Student: The target is a chemotaxis protein, or possibly one domain of it. The site is a helical surface with many acidic side chains and a hydrophobic patch.

Target sequence: MNAQRRNLIKAVLADLADLRGRVETIQSEEQDAFDNMPESLQATERGQANEAASEALDEALSAFDEIGSSLNEAMA

Starting antibody Fv: VH: EVKLVESGGGLVKPGGSLKLSCAASGFTFRHYHMSWVRQSPEKRLEWVAEVYRFGKTKYYPDTVTGRFTISRDNAKNILYLEMSSLRSEDTAMYYCTRVLKRPNAGGTFGYWGQGTLVTVSA VL: DILLTQSPASLSASVGETVTITCRASENVLNFLAWYQQKQGKSPQLLVYNADNLFEGVPSRFSGSGSDTQFSLKINTLQPEDFGTYYCQHGFFLPVTFGGGTKLEIK

Predicted complex (target, then binder):
Amino acid sequence: MNAQRRNLIKAVLADLADLRGRVETIQSEEQDAFDNMPESLQATERGQANEAASEALDEALSAFDEIGSSLNEAMA
Amino acid sequence: EVKLVESGGGLVKPGGSLKLSCAASGFTFRHYHMSWVRQSPEKRLEWVAEVYRFGKTKYYPDTVTGRFTISRDNAKNILYLEMSSLRSEDTAMYYCTRVLKRPNAGGTFGYWGQGTLVTVSA
Amino acid sequence: DILLTQSPASLSASVGETVTITCRASENVLNFLAWYQQKQGKSPQLLVYNADNLFEGVPSRFSGSGSDTQFSLKINTLQPEDFGTYYCQHGFFLPVTFGGGTKLEIK
Repeated sequence: MNAQRRNLIKAVLADLADLRGRVETIQSEEQDAFDNMPESLQATERGQANEAASEALDEALSAFDEIGSSLNEAMA
Repeated sequence: EVKLVESGGGLVKPGGSLKLSCAASGFTFRHYHMSWVRQSPEKRLEWVAEVYRFGKTKYYPDTVTGRFTISRDNAKNILYLEMSSLRSEDTAMYYCTRVLKRPNAGGTFGYWGQGTLVTVSA
Repeated sequence: DILLTQSPASLSASVGETVTITCRASENVLNFLAWYQQKQGKSPQLLVYNADNLFEGVPSRFSGSGSDTQFSLKINTLQPEDFGTYYCQHGFFLPVTFGGGTKLEIK
């Protein structure tokens, strides 16, 4: 790994961090939408779909973390 | 006001087990990733476990992998840390922490409990 | 694992002085660097996240700076309540790690 390729990976990591932040914002909005439902609606299929979407977004955040970890290891 | 209260620490022999609890209040618990951070007698801080909002995604450093299990009960607002095969180097103050929820903030610990002491000694 | 080296390990300063403590990372952590304050007998408290963002309720006399591998925490017009130990911590890539601490003593 040379200095030029390390700098290219740094740029990728910066973009990855930005994209991860955008996913976190979407997840926060999904959680707010669930919280703004009446409690009776939260228990229905519609409310459960909101929670399933939030869980899938957690899985996406985990995938960003794994990519970032691998790219950082490559620069070592 | 955000409040995190740890319990379950104590004196245990090497090879023993403990389960720590953290009662959370003053915020919507299920909205936050939660972590455990420990501080050794030498005052070194070490992250030891993290669990995501839904209790499925969990991360550990190599120092505790296979021996510690983080979990959460979002209905009761409790975070847990099950520790097994304890060693003297696990002696520390164990802090319950709430991971900062901000765009691009990463793994930063915004709120800390007062800690529970775990002593591993023969 | 990424090693964070803080300097100095300890320092003494008078009330009203400005102090700067530093944190060097063994590998690039971009801007994912946080600073914590720990007073004697208390838990750590977050001061700065993402290198230069002040956490809620933290006095404006604290400021963070730096990127990549070199970071600083500056405390302007030091107050008696600023006595304690300061830790840096990187937070993008697991495992997250902390620096060894800087003990700030008030003269």

Tutor: Every structure we discuss, and every gain or loss in binding, is a computational estimate rather than a measurement. Numbering is sequential along each chain. Antibody residues are marked heavy or light, and all others are the target's. The template is the best design so far.

Student: How do heavy R30S and H33Y change affinity?

Tutor: They probably lower it sharply. Heavy Arg30 lies against Phe34 and pairs with Asp35, and serine does neither. Heavy Tyr33 keeps histidine's hydrogen bond to Asp58, but heavy Tyr52 and heavy Arg53 lose contacts, perhaps through crowding.

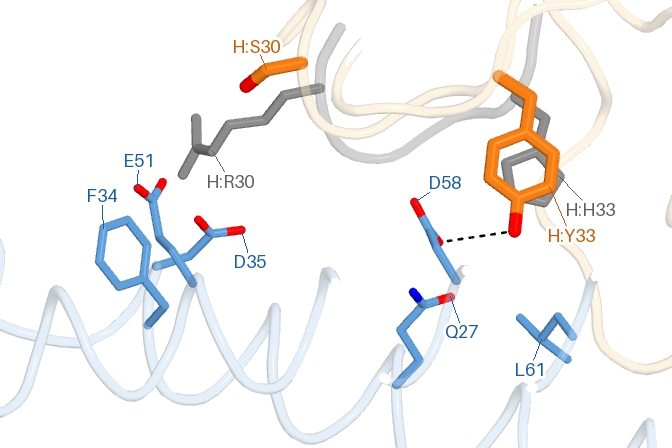
Heavy R30S and H33Y near Phe34, Asp35 and Asp58, with old side chains gray, new ones orange and target residues blue. Here and below, any dashes link polar atoms that lie close in one sampled model; the text counts only contacts that most of the models share.

Student: Does heavy Y52I with light F32G and L94T leave binding unchanged?

Tutor: No, predicted binding drops steeply, and the mutant cannot be placed reliably. Isoleucine cannot supply heavy Tyr52's hydrogen bonds to Arg20 and Asp65, and glycine removes light Phe32's ring from Ala17. Either may matter more than light Leu94, which only grazes Ser69.

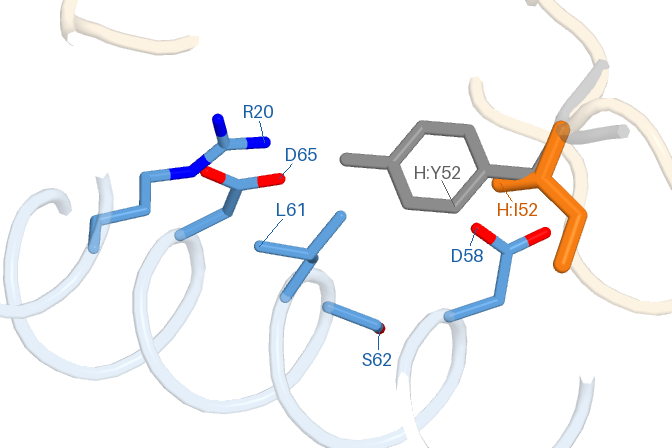
Heavy Y52I, overlaid on the template's pose, near Arg20 and Asp65.

Student: Does the mutant with heavy H31N, heavy Y59W and light F92W hold on as well as before?

Tutor: No, it is expected to hold far less well. The replaced residues contact Gln31 and Asp35, Ser62, and Leu13, respectively. Without a trustworthy structure, the cause stays open.

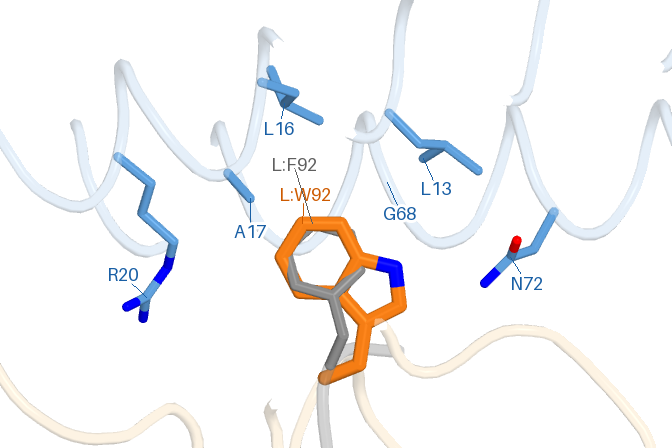
Light F92W near Leu13, Leu16 and Ala17.

Student: How does heavy Y59Q with light L30F compare with the template?

Tutor: It is predicted to bind more weakly. Glutamine keeps the Ser62 hydrogen bond, and phenylalanine touches Ala14 as well as Leu13. Light Asn28 leaves Lys10, but the contacts hardly explain the decline.

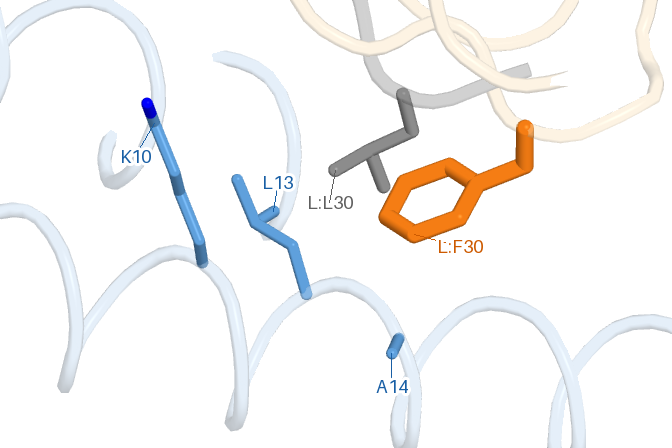
Light L30F near Lys10, Leu13 and Ala14.

Student: If we make heavy F54E and K101N, do we lose affinity?

Tutor: Yes, computed affinity falls greatly, with no dependable pose. Heavy Phe54 rests on Ser54, Glu55 and Asp58, where glutamate would plausibly be repelled. Heavy Lys101 only brushes Ser28, though replacing it also removes a positive charge.

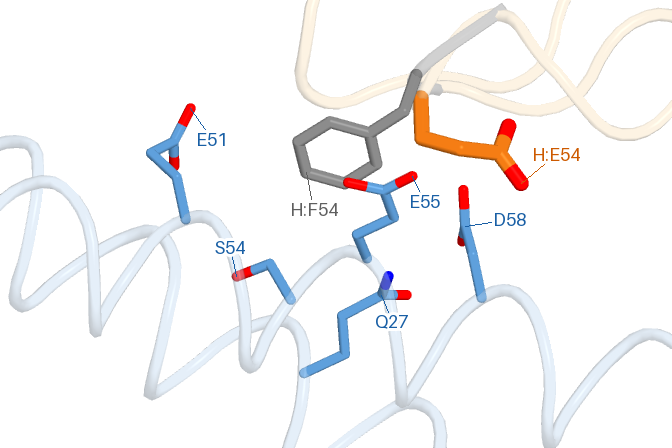
Heavy F54E, overlaid on the template's pose, near Glu55 and Asp58.

Student: What do heavy T28K and F54D do to affinity?

Tutor: They probably cut it severely, and the pose is uncertain. Heavy Thr28 scarcely reaches Asp35, so the likelier cause is again a carboxylate replacing a ring beside acidic residues.

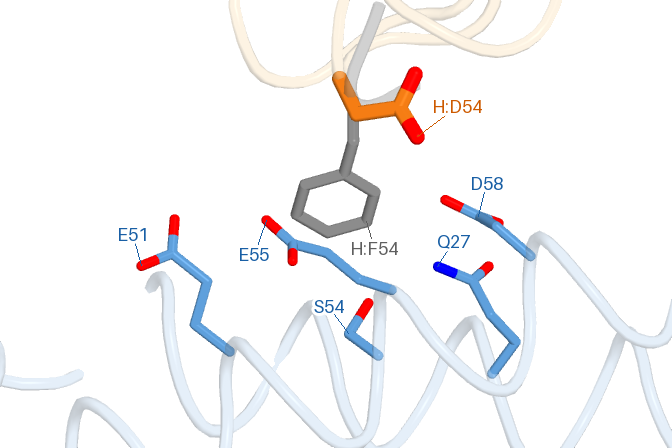
Heavy F54D near Ser54, Glu55 and Asp58.

Student: Is binding unchanged by heavy H33Y and R53Y?

Tutor: No, modelled binding goes far down, and no convincing complex emerges. Both original residues bond to Asp58, and the arginine also to Gln27. Two bulky rings may fit poorly there.

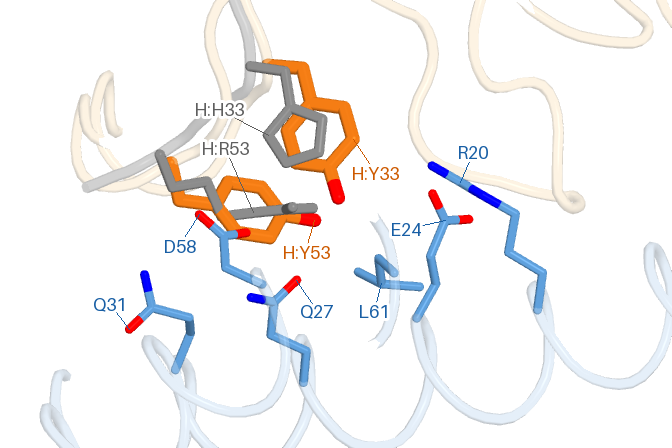
Heavy H33Y and R53Y near Gln27 and Asp58.

Student: Does heavy F54L with light N28L hold the target equally well?

Tutor: No, its predicted grip is weaker. Light Leu28 keeps Lys10 and adds Met75, but heavy Leu54 loses touch with Asp58. Hydrogen bonds to Asp58 from heavy His33 and the heavy Arg53 backbone also vanish, a plausible cause.

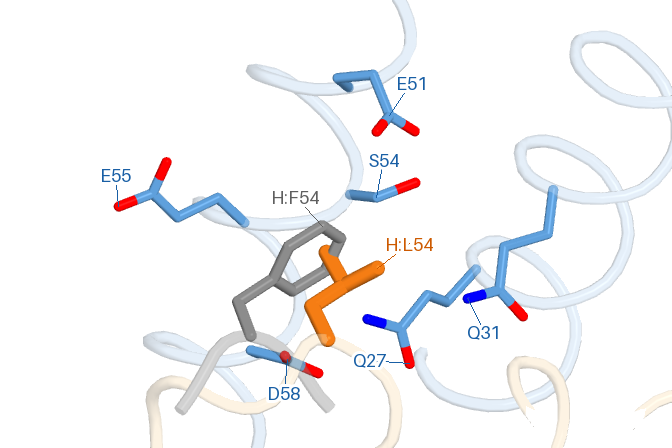
Heavy F54L near Ser54, Glu55 and Asp58.

Student: Describe how heavy R30W with light N28E binds compared with the template.

Tutor: It is predicted to bind more tightly and becomes the template. Tryptophan gives up the Asp35 salt bridge, keeps Phe34, and engages Gln31 through packing and a backbone hydrogen bond. Light Glu28 adds a salt bridge to its Lys10 contact. Either mutation could be responsible.

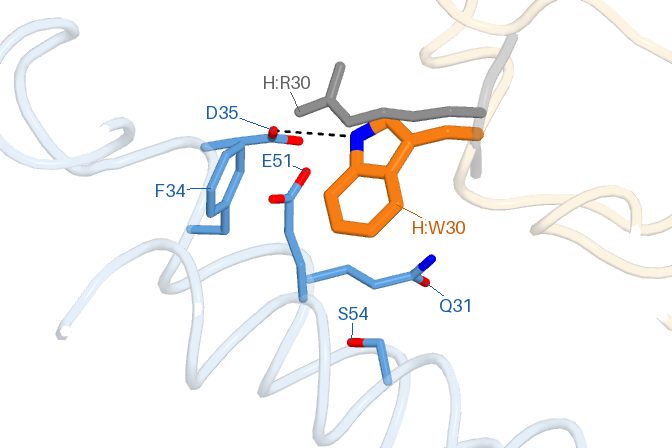
Heavy R30W near Gln31, Phe34 and Asp35.

Student: Do heavy Y59S and light F92N cost affinity?

Tutor: Yes, computed affinity falls. In this template heavy Tyr59 hydrogen-bonds to Ser62 and Glu66, and light Phe92 leans on Leu13. Neither smaller replacement keeps a stable contact, presumably lacking the reach.

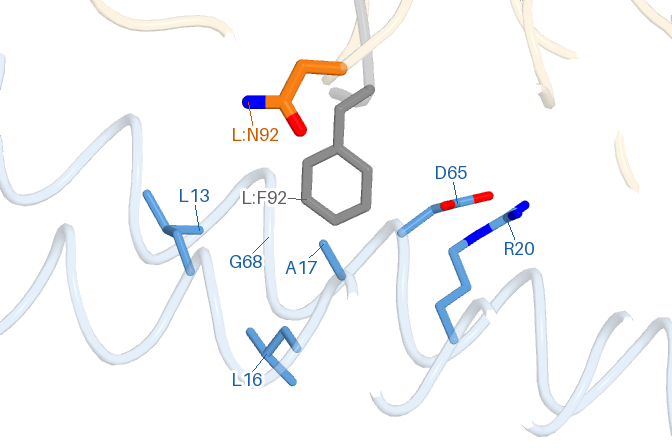
Light F92N near Leu13, Leu16 and Ala17.

Student: How do heavy R53Q and F54Q affect affinity?

Tutor: They probably lower it greatly. Heavy Gln53 bonds to Gln27 and Gln31 but abandons Glu24 and Asp58. Heavy Gln54 gains hydrogen bonds, while heavy Tyr59 loses Glu66. Losing the ring, or the side-chain hold on Asp58, may outweigh the additions.

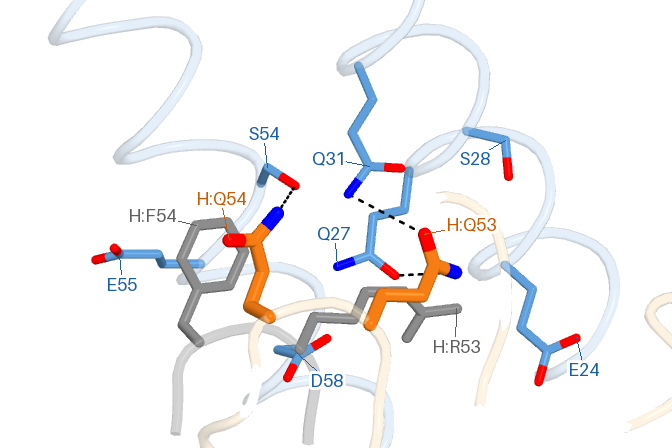
Heavy R53Q and F54Q near Gln27, Gln31, Ser54 and Asp58.

Student: Do heavy F54Y and N104I leave binding as it is?

Tutor: No, predicted binding goes down. Tyrosine adds a Ser54 hydrogen bond and contact with Asp58, while heavy residue 104 stays peripheral. The contacts do not explain this one.

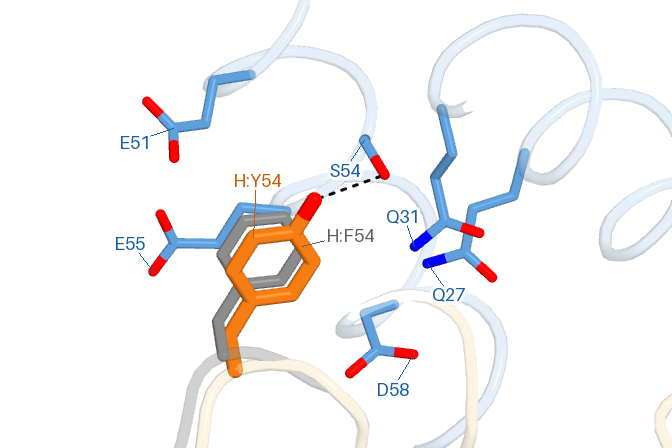
Heavy F54Y near Ser54, Glu55 and Asp58.

Student: Does the mutant with heavy Y59D and N104H hold on as well?

Tutor: No, it is expected to hold less well. Aspartate loses tyrosine's bonds to Ser62 and Glu66 and adds negative charge, probably unwelcome here. Histidine, like the asparagine it replaces, merely skims Ala17.

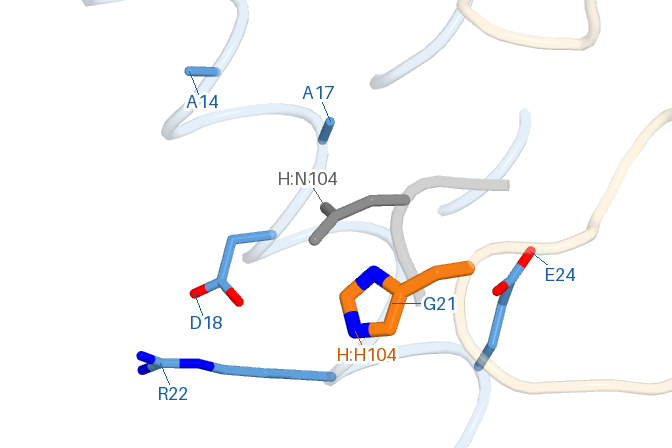
Heavy N104H near Ala17 and Asp18.

Student: How does heavy W30N with heavy K56Y compare with the template?

Tutor: Its modelled binding is much weaker, with no reliable pose. Asparagine probably cannot cover Gln31 and Phe34 as tryptophan does, and removing the lysine may forfeit attraction to nearby Glu55 and Glu59.

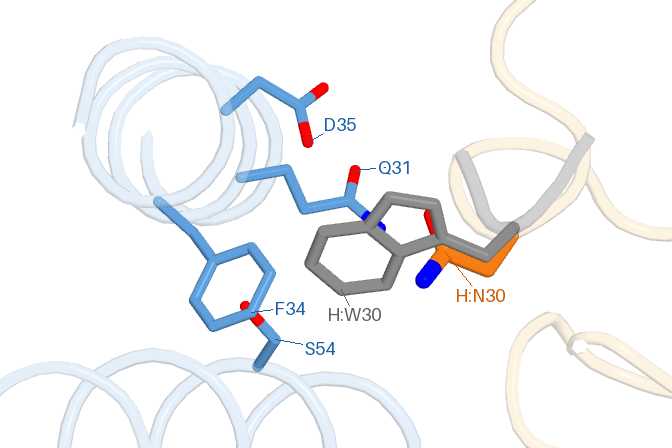
Heavy W30N, overlaid on the template's pose, near Gln31 and Phe34.

Student: If we make heavy W30R, T57S and N104S, do we lose affinity?

Tutor: No, we are predicted to gain it, and this becomes the template. The restored arginine trades tryptophan's contacts for the Asp35 salt bridge. Both serines turn marginal positions into hydrogen-bonding ones: heavy Ser57 with Glu59 and Ser62, and heavy Ser104 through a backbone bond with Arg20. Their small size may help, though no mutation is isolated.

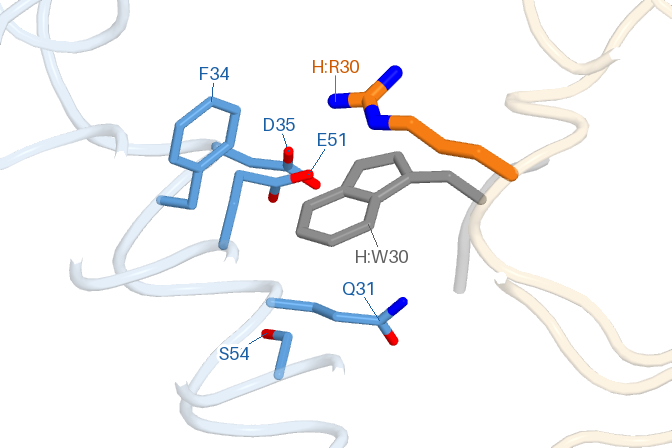
Heavy W30R near Gln31, Phe34 and Asp35.

Student: How do heavy R53T and light P95S change affinity?

Tutor: They probably raise it, and both join the template. Threonine gives up Gln27 and the salt bridges to Glu24 and Asp58, yet still sits against Asp58 with side-chain and backbone hydrogen bonds. Heavy Arg30 switches to Glu51, and heavy Thr28 takes over Asp35. Light Ser95 comes just within reach of Asn72, so any benefit there may lie in loop flexibility.

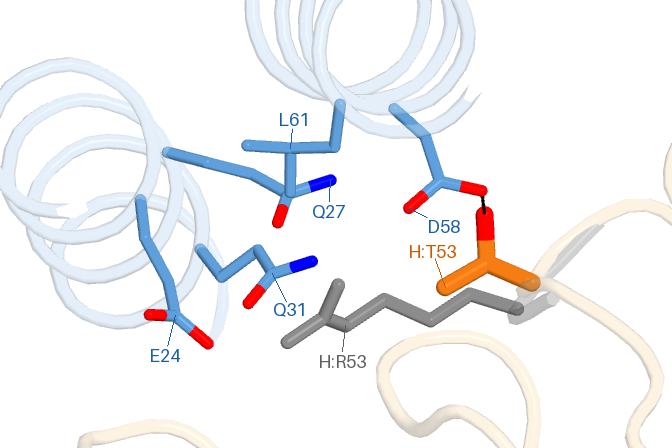
Heavy R53T near Glu24, Gln27 and Asp58.

Student: Does heavy Y59E with light F92Y leave binding unchanged?

Tutor: No, computed binding declines. Light Tyr92 keeps phenylalanine's contacts with Leu13 and Asn72. Heavy Glu59 is the likelier cause, since it loses both hydrogen bonds and brings a like charge beside Glu66.

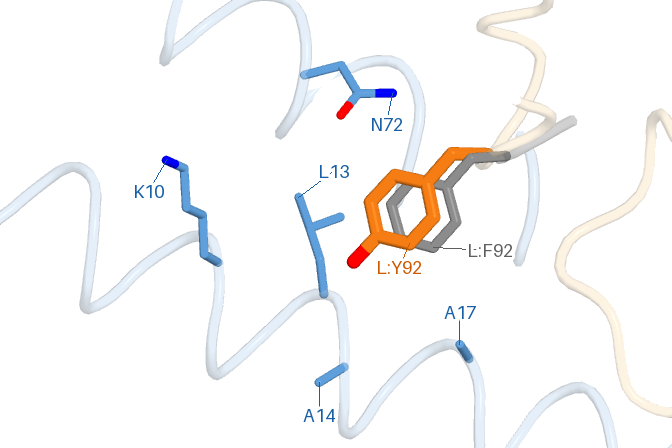
Light F92Y near Leu13 and Asn72.

Student: Does the mutant with heavy H33Y and Y52G hold on as well as before?

Tutor: No, its predicted hold is far weaker. Heavy Tyr33 still bonds to Asp58, but glycine loses heavy Tyr52's packing against Asp58 and Ser62 and its Asp65 hydrogen bond, probably leaving a gap. Heavy Tyr59 also loses Glu66.

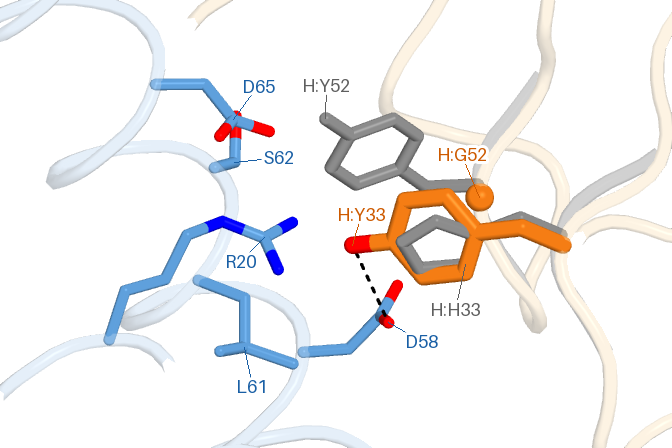
Heavy H33Y and Y52G near Asp58, Ser62 and Asp65.

Student: Which design is best overall?

Tutor: The one carrying heavy R53T, T57S and N104S with light N28E and P95S. It is predicted to bind far better than the start.

Its sequence: VH: EVKLVESGGGLVKPGGSLKLSCAASGFTFRHYHMSWVRQSPEKRLEWVAEVYTFGKSKYYPDTVTGRFTISRDNAKNILYLEMSSLRSEDTAMYYCTRVLKRPSAGGTFGYWGQGTLVTVSA VL: DILLTQSPASLSASVGETVTITCRASEEVLNFLAWYQQKQGKSPQLLVYNADNLFEGVPSRFSGSGSDTQFSLKINTLQPEDFGTYYCQHGFFLSVTFGGGTKLEIK

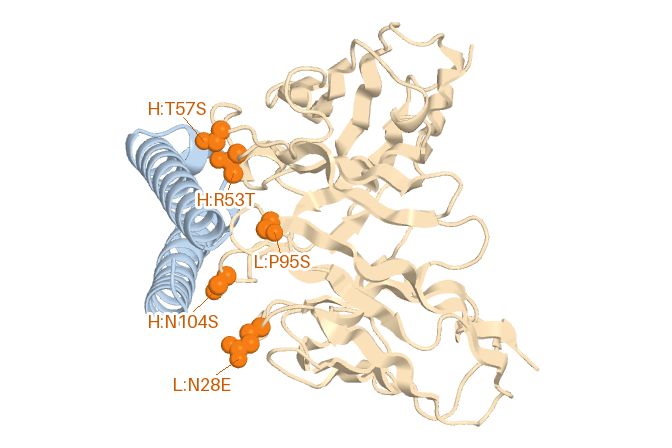
The final complex, target pale blue and antibody pale orange, with side chains changed from the start as orange spheres.

Student: What does this target want from a binder?

Tutor: Along the acidic helix, the predictions favor hydrogen-bond donors and rings: heavy His33 and heavy Thr53 at Asp58, heavy Tyr52 at Asp65, heavy Phe54 on Glu55, and heavy Ser57 and heavy Tyr59 at Ser62. They favor hydrophobic side chains around Leu13, Ala14 and Ala17, supplied by the light chain's Leu30, Phe32, Phe92 and Phe93. Opposite charges complete the interface: heavy Arg30 with Glu51, heavy Lys56 with Glu55 and Glu59, and light Glu27 with Arg6.

They disfavor acidic residues at heavy 54 or 59, tyrosine at heavy 33, and every tried replacement of heavy Tyr52, heavy Phe54 or heavy Tyr59. Because the mutations all come in combinations, each single-position preference remains an inference.